Interviewer: What chemical problem does this site pose?

Designer: The target is a DUF6591 domain-containing protein from Paratractidigestivibacter sp., possibly just one domain of it. The site lies mostly on strands, where aromatic and aliphatic side chains sit among charged ones. A binder has to cover the greasy parts without leaving buried charges unpartnered. All structures and outcomes here come from computation, and none from experiment.

Interviewer: The target sequence is: MWESDSLFKVSIESPRELTELTWPTVGPASVVPAPESTMGKTDVNTSDRYCVWIGNTPIKSYSAYVDKLMSAGFNVDYSRSEKWFKAKNAEGYDILAEYLGYDTMYIWVDVPEE

The starting antibody Fv is: VH: EVKLLESGGGLVQPGGSLKLSCAASGFTFSTQHMNWVRQAPGKGLEWIGEIYPTIGFRNYTPSLKDKFIISRDNAKNTLYLQMIKVRSEDTALYYCVRVNRLKSSFESWGQGTLVTVSA VL: QAVVTQESALTTSPGETVTLTCRSSTGADPSLLRANWVQEKPDHLFTGLIGGTSNRIPGVPARFSGSLIGDKAALTITGAQTEDEAIYFCALDYDLVWVFGGGTKLTVL

Here is the predicted structure of the unmutated complex.
Amino acid sequence: MWESDSLFKVSIESPRELTELTWPTVGPASVVPAPESTMGKTDVNTSDRYCVWIGNTPIKSYSAYVDKLMSAGFNVDYSRSEKWFKAKNAEGYDILAEYLGYDTMYIWVDVPEE
Amino acid sequence: EVKLLESGGGLVQPGGSLKLSCAASGFTFSTQHMNWVRQAPGKGLEWIGEIYPTIGFRNYTPSLKDKFIISRDNAKNTLYLQMIKVRSEDTALYYCVRVNRLKSSFESWGQGTLVTVSA
Amino acid sequence: QAVVTQESALTTSPGETVTLTCRSSTGADPSLLRANWVQEKPDHLFTGLIGGTSNRIPGVPARFSGSLIGDKAALTITGAQTEDEAIYFCALDYDLVWVFGGGTKLTVL
């Protein structure tokens, strides 16, 4: 169970069954650097949106992944907290990366708005 | 046009249970983070919690965690709120809200369904 | 426990600029609280205005803008109109937990 303080408690209802995940080479995820961990589970996968849970990602690895996202061009209109990051790239792809606890992060990428 | 329509409200006695529904249309429901918010009579808004699109990460206001269960049925485009052992302070309008977590915005609101807890 | 504080009421006139504010009790950096602004009109008609501190939700009139002023989030209505008379709620994101303020009743007369 994740405990931070009285207002910031986040509950993952049960451990996700994470399995080997191949990072997509087409669609929204194709412009996003693959995370180091390959243990994951896809939440949303459409032509416009890719959302995924990635395990085996302690907070330091999450932070390093955010650095990798910024180096890959996700540094437009960005905001960064200890546990979440949002930015766009030059093409207008919009990304959110969240650290949810239990060595698990959530990645959300949307294609540019029309 | 985005539409969110809550239902299932009504009169319930303290200690009772009630399950609210929210029918969604006008967007691809299965890709959206959905939320419940309530407003007691003459009061402000209180965020109840959220549910992620397909694999049930649920997050609640900590003081409300054991009072509610948020669930969804993507095949039916329906969001649910199970209320457990209701008390008089649970009397409120209950709103279904589509929140875009990427943009951090409360984008679409339903009309609300009234739950009245009365002895 | 975090408390989100808003003015209880403000009065303005058509054509004037008015600013509503939203303060966190925790002292957290307001840029990291991703403020939301929501309008309530009779009867309990809620419309989202601003998300992520400053991002206008599609379809919202350009006279509404969000910003930071000191330690507060702010909603500014530039050129208020009579239909802007409403209750305005602020919500702050405390690390995945939203907390609403008490709402500001704006009177336009």
């Amino acid at each position: 169970m994740w405990e931070s303080d009285s207002l910031f408690k986040v509950s993952i209802e049960s451990p996700r069954e994470l399995t080997e995940l191949t990072w997509p080479t087409v669609g929204p995820a194709s412009v996003v650097p693959a995370p180091e961990s390959t243990m994951g589970k896809t939440d949303v996968n459409t032509s416009d949106r890719y959302c995924v849970w990635i395990g085996n990602t302690p907070i330091k690895s999450y932070s390093a992944y955010v650095d990798k996202l910024m180096s890959a061009g996700f540094n437009v209109d960005y905001s960064r907290s200890e546990k979440w990051f949002k930015a766009k790239n030059a093409e207008g792809y919009d990304i959110l990366a969240e650290y949810l606890g239990y060595d698990t992060m959530y990645i959300w990428v949307d294609v540019p708005e029309e | 046009e985005v539409k969110l329509l809550e239902s299932g409200g009504g009169l319930v006695q303290p200690g009772g249970s009630l399950k609210l529904s929210c029918a969604a249309s006008g967007f691809t429901f299965s890709t959206q983070h959905m939320n419940w918010v309530r407003q007691a009579p003459g009061k402000g808004l209180e965020w109840i919690g959220e549910i992620y699109p397909t694999i049930g990460f649920r997050n609640y206001t900590p003081s409300l965690k054991d009072k509610f269960i948020i669930s969804r049925d993507n095949a039916k485009n329906t969001l649910y709120l199970q209320m457990i052992k209701v008390r008089s302070e649970d009397t409120a309008l209950y709103y279904c809200v589509r929140v875009n977590r990427l943009k951090s915005s409360f984008e679409s609101w339903g009309q609300g369904t009234l739950v009245t807890v009365s002895a | 426990q975090a408390v989100v504080t808003q003015e209880s009421a403000l009065t303005t006139s058509p054509g004037e600029t008015v600013t509503l504010t939203c303060r966190s009790s925790t002292g957290a950096d307001p840029s990291l609280l991703r403020a939301n602004w929501v309008q309530e009109k009779p009867d309990h008609l809620f419309t989202g205005l601003i998300g992520g501190t400053s991002n206008r939700i599609p379809g919202v009139p350009a006279r509404f803008s969000g910003s930071l002023i000191g330690d507060k989030a702010a909603l500014t209505i530039t050129g208020a109109q009579t239909e802007d008379e409403a209750i305005y709620f602020c919500a702050l994101d405390y690390d995945l937990v939203w907390v609403f303020g008490g709402g500001t009743k704006l009177t336009v007369l």

H: and L: mark the antibody's heavy and light chains, numbered sequentially along each, and target residues have no prefix. The parent sequence is the best design so far.

The first step is H:Y52E+H:G56H, in CDR-H2. H:Y52 rests on W53 and Y106 and hydrogen-bonds to E98, while H:G56 only grazes E13. If I introduce both, does predicted binding go down?

Designer: Yes, it drops sharply. The histidine reaches E17, K41 and W53, but the glutamate loses Y106 and E98 and sits near D43. Trading a ring for a repelling charge probably hurts, though the two edits aren't separated. The parent sequence stays.

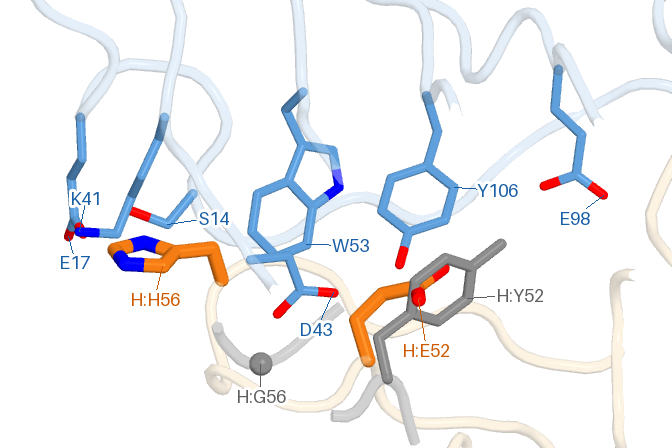
H:Y52E+H:G56H near E17, D43, W53 and Y106, with old side chains gray, new ones orange and target residues blue. In every panel, a dashed line is a polar contact in that particular model; the discussion ignores those that don't recur across predictions.

Interviewer: Next is H:T31N+H:T54Q+H:F57L. H:T31 touches V44 and hydrogen-bonds through its backbone to R49, H:T54 bonds to and packs against D43, and H:F57 lies on I12 and W53. Is the target predicted to be held more firmly?

Designer: Yes, more firmly, and this becomes the parent sequence. H:N31 keeps the same contacts, H:Q54 retains the bonds involving backbone at D43, and H:L57 meets F8 and W53. H:I55 also settles against D43. The loop may fit better, but no single edit can take the credit.

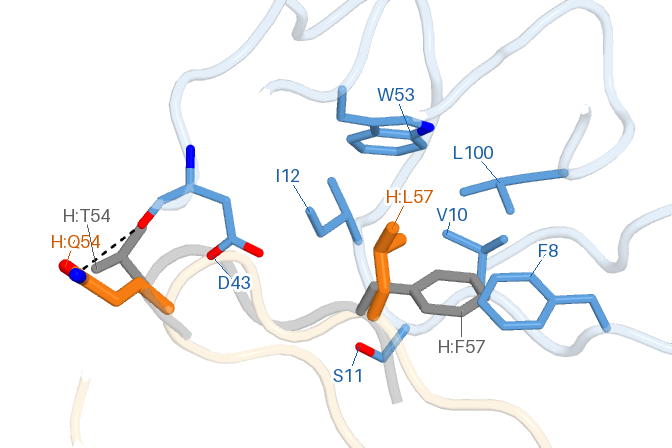
H:F57L and H:T54Q with F8, I12, D43 and W53.

Interviewer: H:Q54 has those bonds to D43, and H:R58 now only skims F8, K9 and S11. Sort H:Q54E+H:R58K by prediction: stronger binder, weaker binder or no change.

Designer: Essentially no change, so neither edit is kept. H:E54 holds D43 through its own backbone, and the lysine just brushes S11. A backbone bond needs no particular side chain, which may explain why an acid is tolerated here.

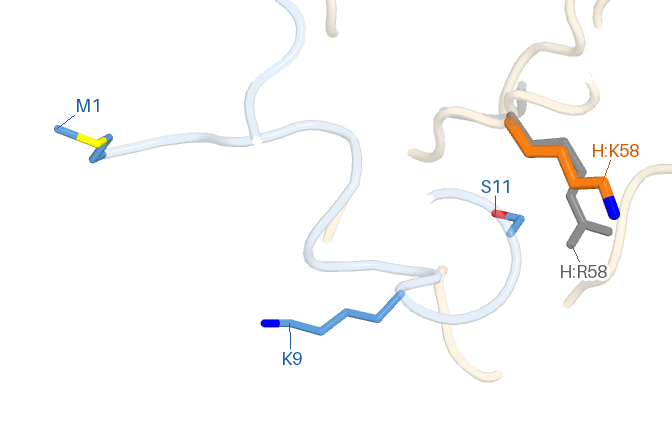
H:R58K with M1, K9 and S11.

Interviewer: In this parent sequence, H:Y52 lies against F8 and Y106. Does H:Y52F lower predicted binding?

Designer: No, it goes up, and the edit is carried forward. The phenylalanine sits on L100 and Y106. The tyrosine's hydroxyl no longer has its bond to E98 in the parent sequence, so a plain ring probably suits this greasy spot better.

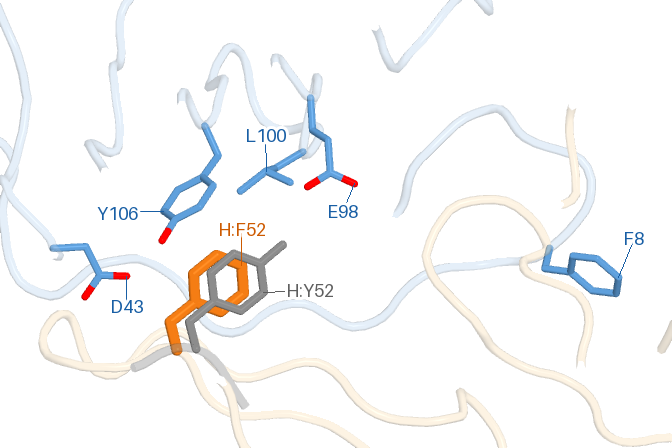
H:Y52F with F8, E98, L100 and Y106.

Interviewer: In CDR-L3, L:D95 touches S6 and forms a salt bridge with K83, and L:L96 touches L100. I'm curious whether L:D95N+L:L96R gives a firmer predicted grip.

Designer: No, it is about as firm, and the parent sequence stands. The asparagine contacts W2 and lacks the K83 bridge. The arginine still touches L100 and pairs with E98, but L:R34 loses its own bridge to E98. One arginine seems simply to replace another.

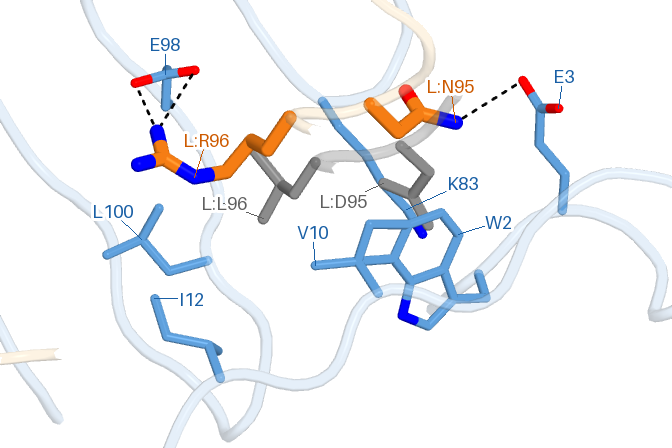
L:L96R+L:D95N with W2, K83, E98 and L100.

Interviewer: H:I55 packs against K41, D43, W53 and Y106, with a backbone bond to D43. H:L102, in CDR-H3, covers D94, I95, L96, W108 and D110. Which bin for H:I55N+H:L102I: stronger, weaker or unchanged?

Designer: A much weaker predicted binder, so it is dropped. The asparagine makes no lasting contact, and the isoleucine loses I95 and D110. Both positions give up packing, and either could contribute.

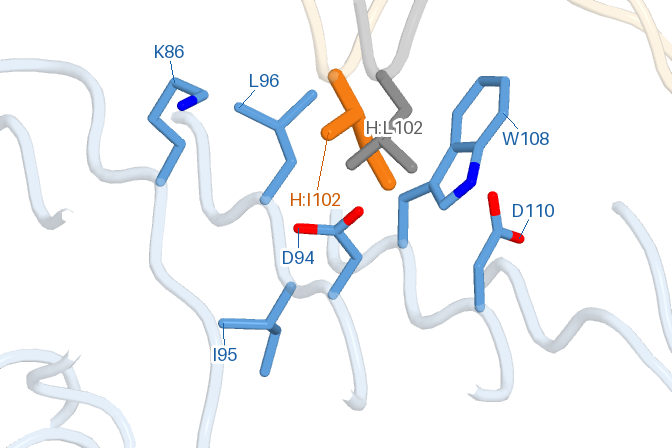
H:L102I with D94, I95, L96, W108 and D110.

Interviewer: H:P53 sits on D43 and V44. If I introduce H:P53V, does modelled binding fall?

Designer: No, it holds about steady, and proline stays. Valine covers the same residues and, having a backbone NH, bonds to D43. Meanwhile H:Q54 loses its bond to the D43 backbone, so the changes may cancel.

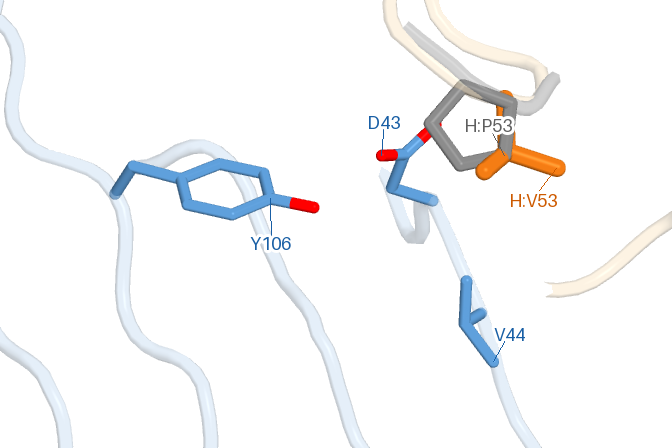
H:P53V with D43, V44 and Y106.

Interviewer: Now take H:I55L+L:D95S, replacing the isoleucine among K41, D43, W53 and Y106 and the aspartate beside S6 and K83. Is the predicted hold firmer?

Designer: No, far less firm, and neither is kept. Leucine retains most of its neighbours and adds T42 but misses Y106, while serine has no stable contact. Isoleucine's branching may matter, although the light-chain edit could share the blame.

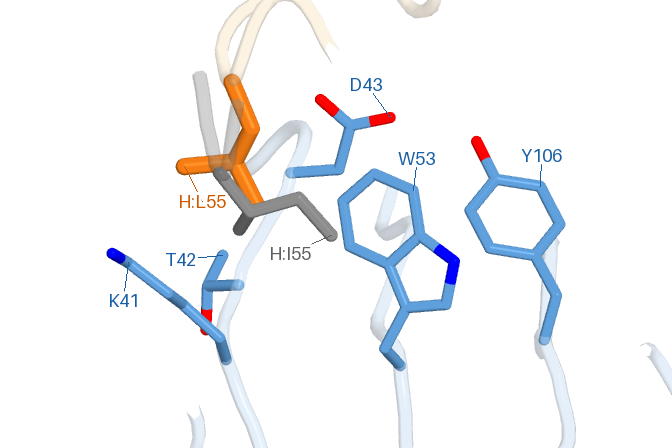
H:I55L with K41, T42, D43, W53 and Y106.

Interviewer: How would you bin L:D95P alone, at that same position by S6 and K83?

Designer: As a weaker predicted binder, which leaves the parent sequence in place. Proline touches D5 instead, and L:L32 comes off W84. Losing the K83 bridge may contribute, but the design with asparagine here lost it at no net cost, so proline's constraint on the loop could matter too.

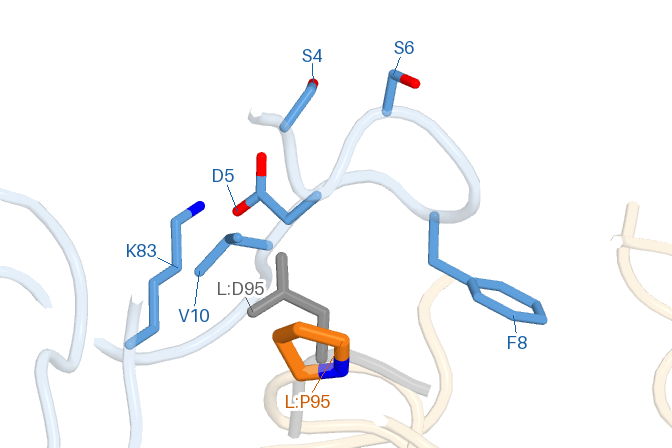
L:D95P with D5, S6 and K83.

Interviewer: H:R101 and L:R34 both form salt bridges with E98, and lie on W108 and W84 respectively. L:L96 touches L100. Does H:R101Y+L:R34F+L:L96F bring predicted binding down?

Designer: Yes, steeply, and the set is discarded. The rings find plenty to touch: H:Y101 spans L96, Y106 and W108 and hydrogen-bonds to E98, L:F34 meets W84 and K86, and L:F96 meets E98 and L100. But both salt bridges are gone. Covering E98 without a countercharge is the likely cost.

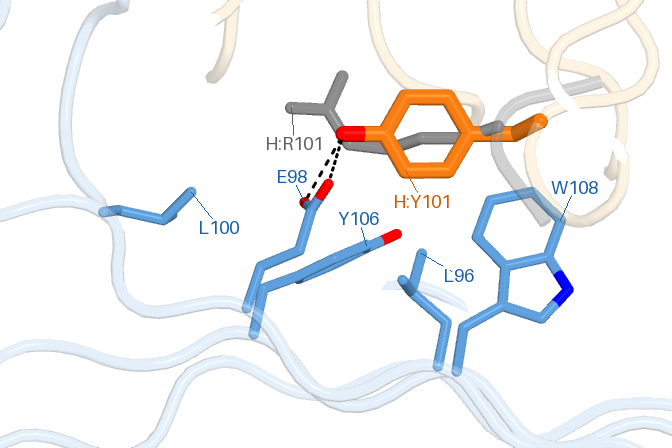
H:R101Y with L96, E98, Y106 and W108.

Interviewer: H:L102 still covers D94, I95, L96, W108 and D110. Does H:L102Q leave the target more firmly bound in the model?

Designer: No, less firmly, so leucine stays. Glutamine hydrogen-bonds to D94 and the I95 backbone and still touches W108, but it loses L96 and D110. The new bonds apparently don't repay the lost hydrophobic packing.

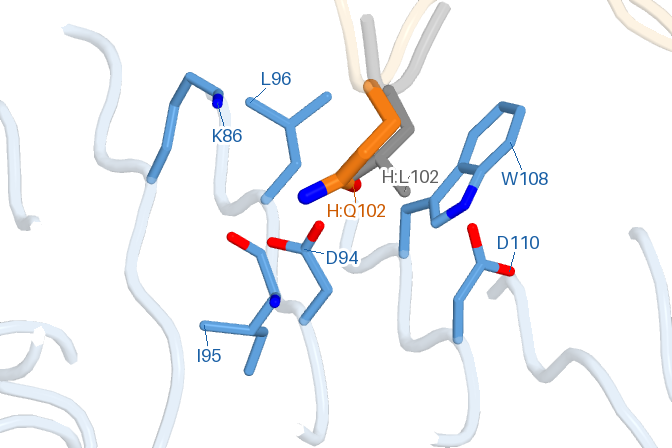
H:L102Q with D94, I95, L96 and W108.

Interviewer: H:T28 has no lasting contact, and L:L96 touches only L100. Is H:T28D+L:L96F predicted to be stronger, weaker or unchanged?

Designer: Stronger, and it becomes the parent sequence. The phenylalanine reaches K83, W84, E98, Y99 and L100, and H:N100 gains contact with W108. H:D28 stays clear of the target, so the ring is the likelier cause, though it isn't isolated. Unlike its earlier appearance, it now comes with both arginines still bridging E98.

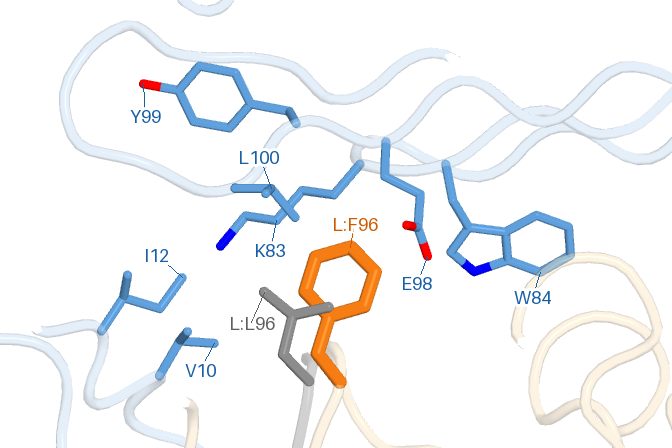
L:L96F with K83, W84, E98, Y99 and L100.

Interviewer: H:F52 rests on L100 and Y106, H:I55 on K41, D43, W53 and Y106, and L:Y94 makes no regular contact. If I introduce H:F52R+H:I55Q+L:Y94V, does predicted binding go down?

Designer: Yes, it drops, and the parent sequence is retained. The pose shifts. H:R52 touches W53 and Y106 and pairs with E98, while H:R101 loses both that bridge and W108. Neither H:Q55 nor L:V94 holds a contact. Again an added arginine seems to displace an existing one, and lost packing at H:55 may add to the cost.

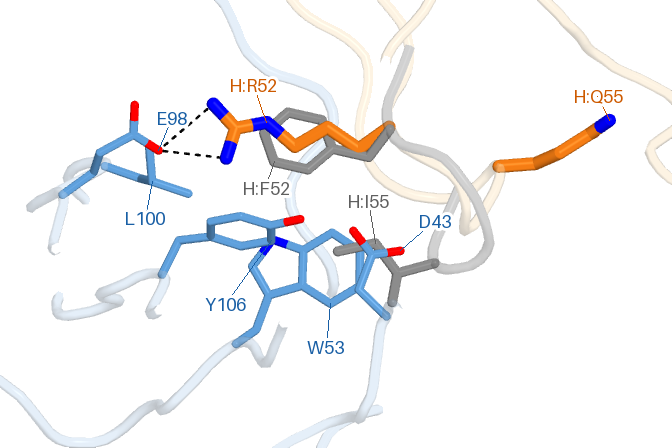
H:I55Q and H:F52R with D43, W53, E98 and Y106, the old binder laid onto the new pose.

Interviewer: L:S31 just grazes W84. Does L:S31T tighten the predicted hold?

Designer: No, it is about the same, and serine stays. Threonine makes no consistent contact, and nearby packing only shuffles, as might be expected at the rim of an interface.

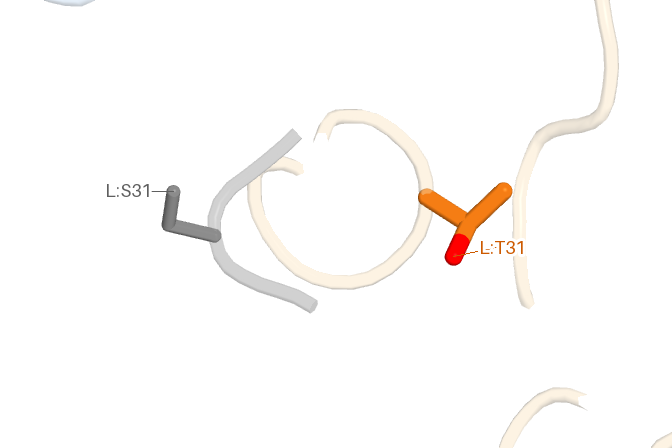
L:S31T, the old binder laid onto the new pose, with no target residue close enough to be drawn.

Interviewer: Which design comes out best?

Designer: The one carrying H:T28D+H:T31N+H:Y52F+H:T54Q+H:F57L+L:L96F. It is predicted to bind far better than the start, with a confidently modelled interface.

Its sequence is: VH: EVKLLESGGGLVQPGGSLKLSCAASGFDFSNQHMNWVRQAPGKGLEWIGEIFPQIGLRNYTPSLKDKFIISRDNAKNTLYLQMIKVRSEDTALYYCVRVNRLKSSFESWGQGTLVTVSA VL: QAVVTQESALTTSPGETVTLTCRSSTGADPSLLRANWVQEKPDHLFTGLIGGTSNRIPGVPARFSGSLIGDKAALTITGAQTEDEAIYFCALDYDFVWVFGGGTKLTVL

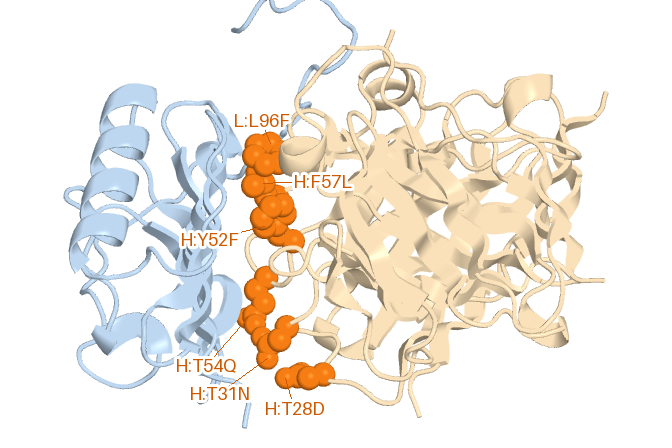
The whole final complex, with the target pale blue, the binder pale orange and side chains that differ from the start as orange spheres.

Interviewer: What does this target want from a binder?

Designer: The predictions favor nonpolar side chains on its greasy patches: phenylalanine at H:52 against L100 and Y106, leucine at H:102 over L96 and W108, and probably phenylalanine at L:96 between W84 and L100. Isoleucine at H:55, beside W53 and Y106, also looks important, since every design replacing it fares worse, though always alongside other edits.

They also favor keeping the target's charges partnered, with H:R101 and L:R34 on E98, and H:K103 on D94 and E113, a pairing no step tests. CDR-H2 holds D43 largely through backbone bonds, and H:53, H:58 and L:31 tolerate the modest swaps tried.

The models argue against polar replacements at H:55 and H:102, a charge at H:52, proline at L:95, and exchanging both arginines at E98 for rings. Adding another arginine near E98 brings no predicted gain, apparently because it takes over a salt bridge the binder already has.